Side-chain swaps in a minibinder against a CopG domain protein

The target is the ribbon-helix-helix protein CopG domain-containing protein from Hyphomicrobiales.

Target sequence: MTVDDRLEIRITGEEKAALGQRAKAEGIPVSTLMRRGIRAVLQRPGRLEAQDAGAIVALCRRVNSLAARLDTIGANSDEIRALQRDLAQAHADGRSLLER

Starting binder: MSEEEEEEEEEEEEEEERELRREIEKTLDKSDKYMIEVERNIDTAPPKARKVAKKQLRASRRLLELMKELVRLEIERQ

Structure prediction before any mutation:
Amino acid sequence: MTVDDRLEIRITGEEKAALGQRAKAEGIPVSTLMRRGIRAVLQRPGRLEAQDAGAIVALCRRVNSLAARLDTIGANSDEIRALQRDLAQAHADGRSLLER
Amino acid sequence: MSEEEEEEEEEEEEEEERELRREIEKTLDKSDKYMIEVERNIDTAPPKARKVAKKQLRASRRLLELMKELVRLEIERQ
């Protein structure tokens, strides 16, 4: 199979450093390490499994609690900002389940 | 079950999963857009920011319901 196409992505500085460290430790180019990861994703696309149902229910409870909290606070910037931070964490946790 | 029926069932399940994943991505994008809008308004128009935060929470609930459907589909496929 001939490698004949290009894909560009932006990653965090932390991700780039970790990839470089891992590639150096394994003695392979970063591009080889990345291509290996791409093939693993293509063979096992991220899937939610039965064991993830409990984590999803917990996330539902967290989001419902945030909705109830929003109903009790007024148009207060600090309280809305704190709620936003908690919701962003719930979304990050949900994305982690999708990526496993 | 015939080989033909088995292939059709697999194709339908793959299409259902593809549709669910498409809707999940759309809902994530919508939630991200609401988050940006909340941040844009939180200091200058807190009542508007609060309204948009409610929309964001609604999108978050939708996202989680879609994820539950995806788990159900995966369980049925084993």

Every structure and outcome here is predicted by computer, and none has been measured.

1. M67Q ranks worse than the starting binder, which remains the current lead. In the binder's second helix, M67 lies against a greasy patch formed by target L48, I56, G94, L97 and L98. Glutamine keeps only the L98 contact, probably because its polar amide suits this patch poorly.

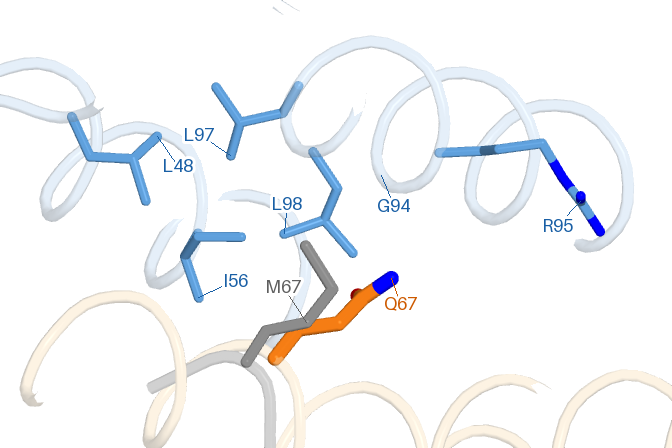
M67Q beside target L48, I56, L97 and L98, with the old side chain gray, the new one orange and target residues blue. The close-ups each come from a single predicted structure, whose polar contacts are dashed; some don't hold up in repeat predictions, and the text doesn't count them.

2. D43I+V71A brings a large predicted loss, and the binder cannot be placed reliably. Isoleucine cannot keep the salt bridge from the first helix to target R81, and alanine offers less surface than valine to target L48. Either swap could be responsible.

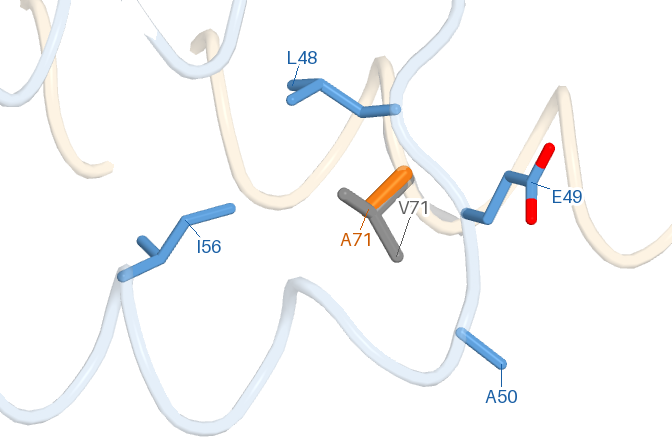
V71A, overlaid on the earlier pose, near target L48, E49, A50 and I56.

3. I42V+R77Q ranks better and becomes the current lead. Binder V42 retains the contacts with target S77 and I80 but loses R81, while binder M67 loses target L48. At the end of the second helix, neutral Q77 replaces a positive charge close to target R47. Relief of that repulsion is a plausible cause, though neither swap is tested alone.

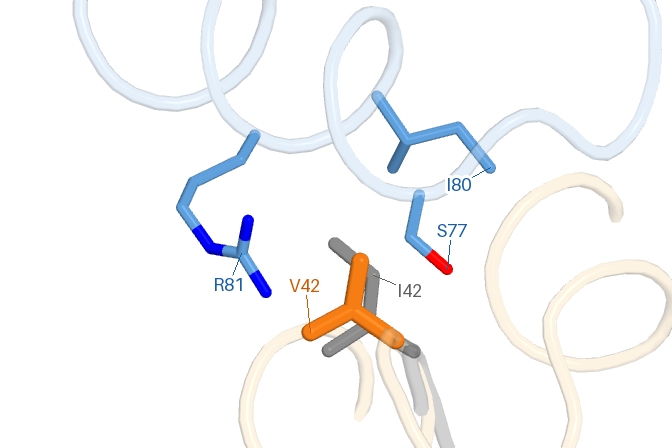
I42V with target S77, I80 and R81.

4. R61F underperforms badly in silico. Binder R61, midway along the second helix, hydrogen bonds to target N64. A phenyl ring cannot replace that bond and adds rigid bulk, which may explain why no dependable complex emerges.

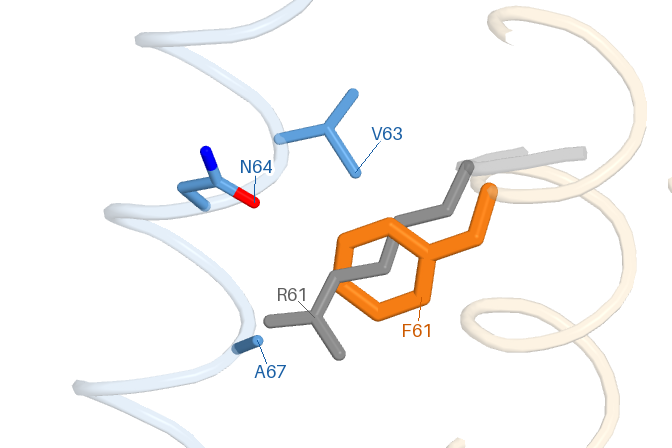
R61F beside target V63, N64 and A67.

5. E14Q+I24M+A53I+Q78L ranks far worse, leaving the binder's placement uncertain. In the current lead, binder E14, I24 and Q78 make little or no contact, whereas A53 rests against target L70. Isoleucine might crowd that spot, but the swaps cannot be judged separately.

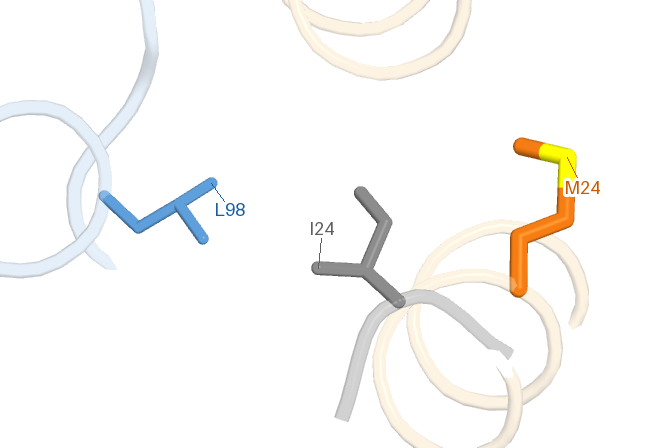
I24M, overlaid on the earlier pose, near target L98.

6. Q77D ranks about level with the current lead and is not kept. Binder Q77 only grazes target R44 and R47, while aspartate forms a salt bridge with R47. Target R44 also gains a bridge to binder E17 but ends up near the like-charged binder R21, so attraction and repulsion may offset each other.

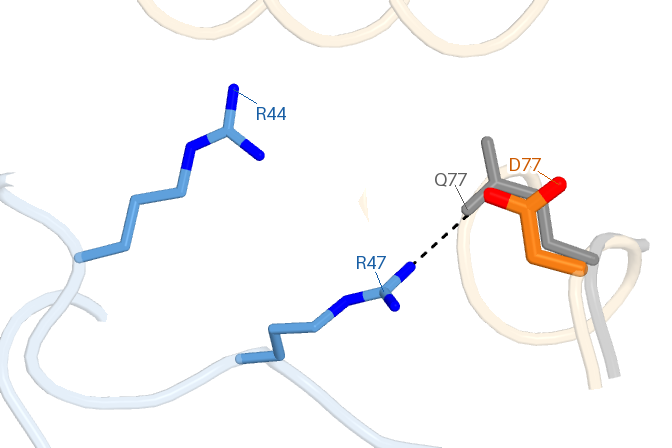
Q77D with target R44 and R47.

7. D43E+Q78N gives a large predicted loss. Binder E43 still pairs with target R81, and the terminal residue still has no steady partner. Elsewhere, binder R50 and A53 lose their packing against target L70. The longer acid might shift the binder, but contacts at the swapped sites do not explain the result.

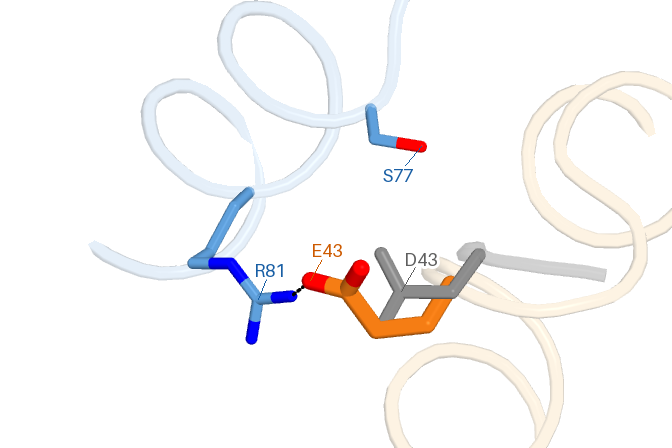
D43E beside target S77 and R81.

8. With Q56I, the design ranks far worse and finds no convincing fit. Binder Q56, in the second helix, hydrogen bonds to target Q84 and leans on L87. Isoleucine lacks the amide and branches close to the backbone, so either chemistry or shape could be the problem.

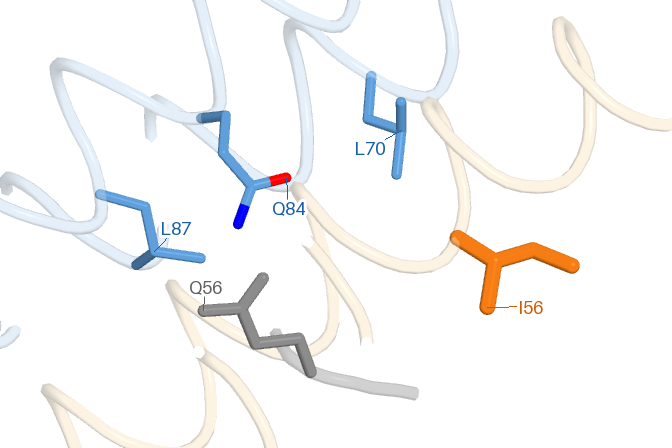
Q56I, overlaid on the earlier pose, near target L70, Q84 and L87.

9. L70I+E74P+I75Y underperforms heavily in silico, with no trustworthy placement. The original residues, late in the second helix, meet target L48, R47 and A50 respectively. Proline is a natural suspect because it disrupts helices and cannot form the salt bridge to target R47, but its effect is not isolated.

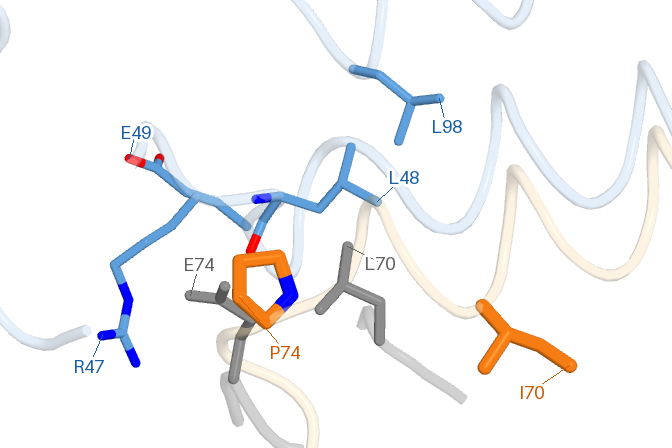
E74P and L70I, overlaid on the earlier pose, near target R47, L48, E49 and L98.

10. R21F+V38S+M67W+K68Y ranks far worse. In the current lead, binder R21 hydrogen bonds to the backbone of target G46, V38 touches target Q84, and M67 and K68 both meet target I56. The aromatic replacements may be too bulky, but the modelled complex is too uncertain to tell.

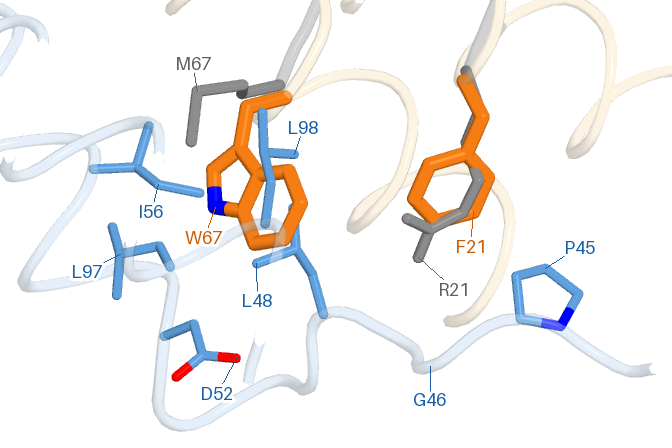
M67W and R21F, overlaid on the earlier pose, near target P45, G46, I56, L97 and L98.

11. L28V+L57K+E74V produces a large predicted loss and no reliable complex. Binder L57 sits among target L66, A67, L70 and L87, where burying a charged lysine would probably be costly. The other swaps may contribute by shortening the side chain against target R95 and removing the acid paired with target R47.

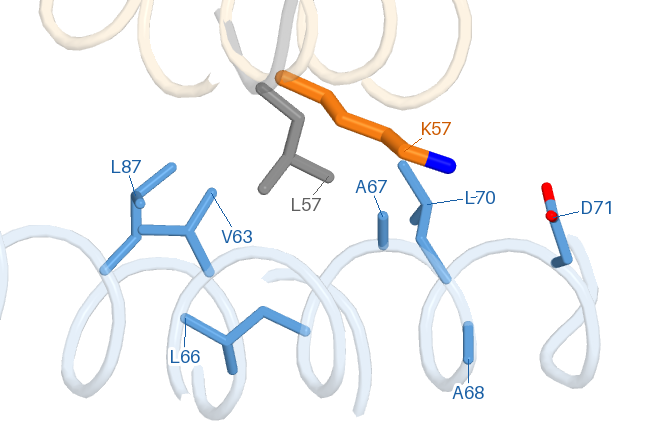
L57K, overlaid on the earlier pose, among target L66, A67, L70 and L87.

12. R50I+Q78Y ranks far worse. Early in the second helix, binder R50 hydrogen bonds to the backbone of target L70 and I73, where a helix gives way to a loop. Isoleucine touches target I73 and I80 but cannot make those bonds, and binder Q56 also loses its bond to target Q84. New packing, including binder Y78 against target G46, apparently does not compensate.

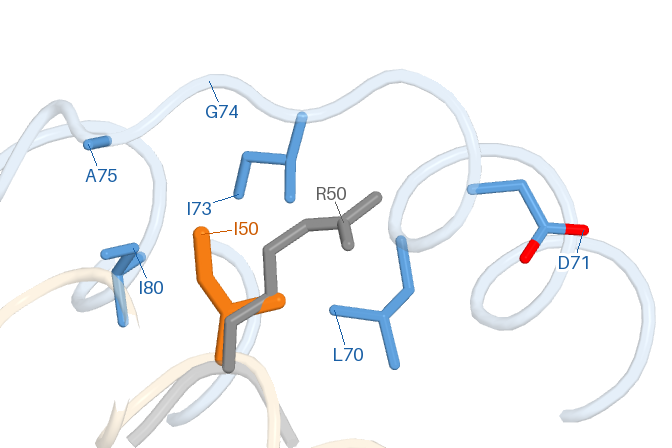
R50I with target L70, I73, G74 and I80.

13. L28M+P46A+L57I+E74V underperforms the current lead in silico. Binder M28 adds target H91 and L98 to its contacts, and A46 still touches target A75. However, binder I57 loses target L66, and V74 gives up the salt bridge to target R47. These losses may outweigh the added packing.

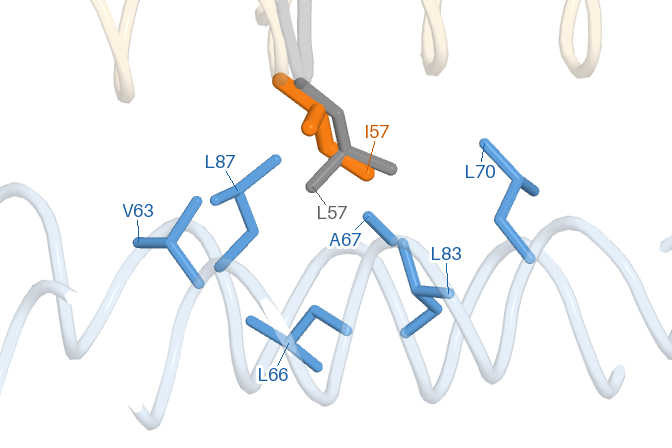
L57I among target L66, A67, L70 and L87.

14. V71L delivers a predicted gain and joins the current lead. Late in the second helix, valine meets only target L48, whereas leucine also reaches E49, A53 and I56. This lone swap earns the credit, probably because the longer side chain fills a largely hydrophobic hollow more completely.

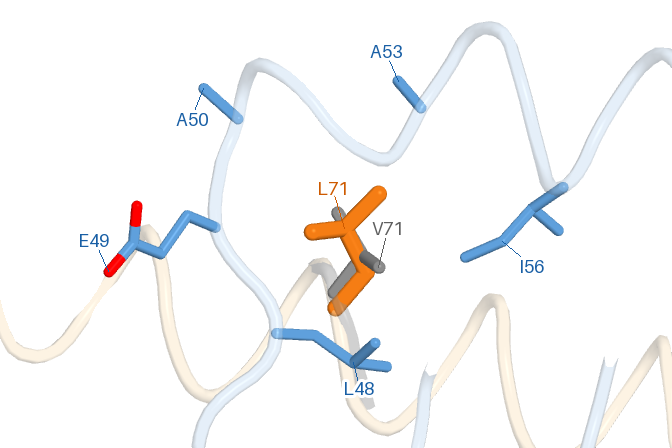
V71L with target L48, E49, A53 and I56.

15. I36A+R50H+L71F+E74H ranks better, and all its swaps carry forward. Binder H50 hydrogen bonds to the backbone of target L70 and G74, preserving a role that isoleucine could not fill. Binder H74 stays against target R47 but trades the salt bridge for a bond to the backbone of target L48. Binder F71 touches target A50 in place of E49, and binder A36 has no steady partner. The backbone bonds may help, though no swap can be singled out.

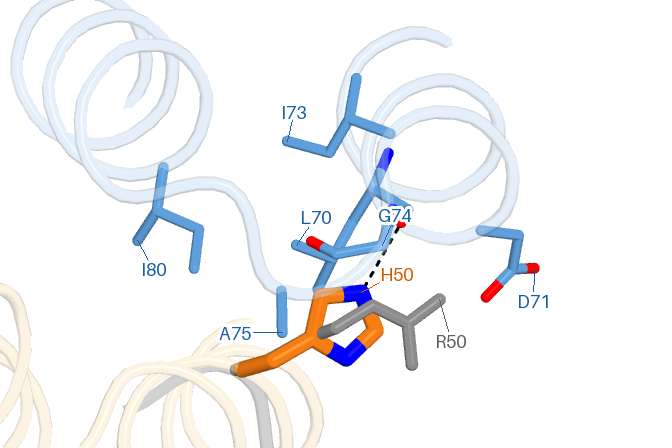
R50H beside target L70, G74, A75 and I80.

16. I24K causes a large predicted loss. This first-helix position still touches target L98, but binder R21 loses its bond to target G46, binder L70 leaves target L48, and binder F71 leaves target A50. A charge beside a hydrophobic surface plausibly unsettles this whole end of the interface.

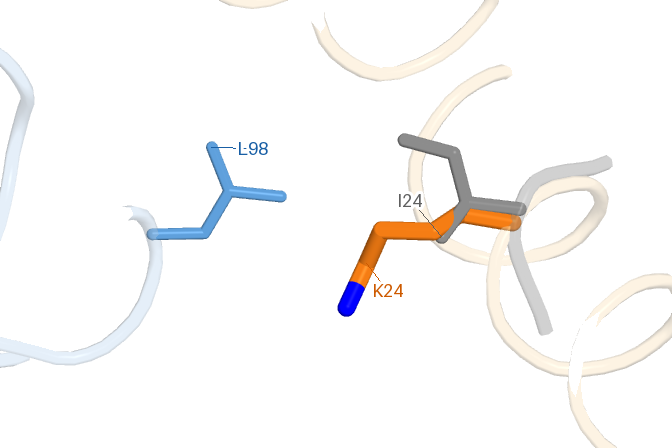
I24K near target L98, with the old binder overlaid on the new pose.

17. Q56M+S60V+F71L outperforms the current lead in silico and replaces it. Binder M56 keeps the contact with target L87, and V60 joins it there, giving up serine's hydrogen bond to target H91. Binder L71 meets target L48, E49 and A53. A more hydrophobic cover for target L87 may help, although the swaps are not separated. Binder Q56 already lacks its bond to target Q84 before this design, and the tolerance of methionine suggests that shape mattered in Q56I.

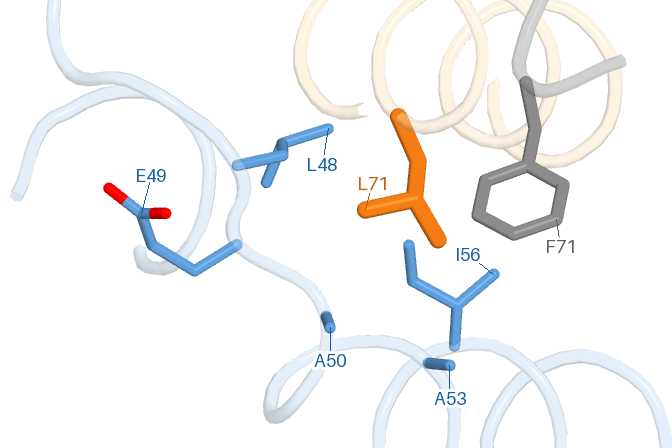
F71L with target L48, E49, A50, A53 and I56.

Design 17 is the best overall, ranking far better than the start with a confidently predicted interface. It carries I36A+I42V+R50H+Q56M+S60V+V71L+E74H+R77Q.

Final binder: MSEEEEEEEEEEEEEEERELRREIEKTLDKSDKYMAEVERNVDTAPPKAHKVAKKMLRAVRRLLELMKELLRLHIEQQ

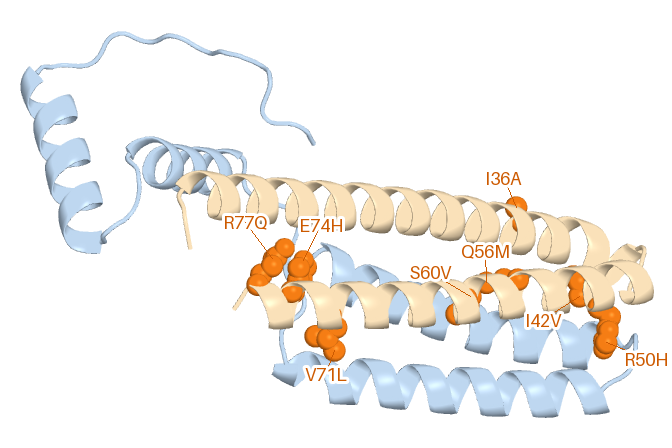
The whole final complex, with the target pale blue, the binder pale orange and side chains that differ from the start as orange spheres.

Against this target, the predictions favor a hydrophobic stripe along the binder's second helix. Binder M56 and V60 cover target L87, binder L57 and L64 flank target V63, and binder M67 meets target I56, L97 and L98. Leucine is preferred over valine at binder position 71, the only gain traced to a single swap. On the first helix, binder I24 supplies a nonpolar partner for target L98.

Around that stripe, the favored designs keep polar partners: hydrogen-bond donors at binder positions 21 and 50 for the target backbone, binder R61 for target N64, and binder D32 and D43 for target R95 and R81. Near target R47, they pair histidine at binder position 74 with a residue at 77 that carries no positive charge.

The predictions disfavor lysine at binder position 24, isoleucine at 56, phenylalanine at 61 and glutamine at 67. Lysine at 57, proline at 74, isoleucine at 50 and replacements for D43 also look worth avoiding, though that evidence comes only from combined swaps.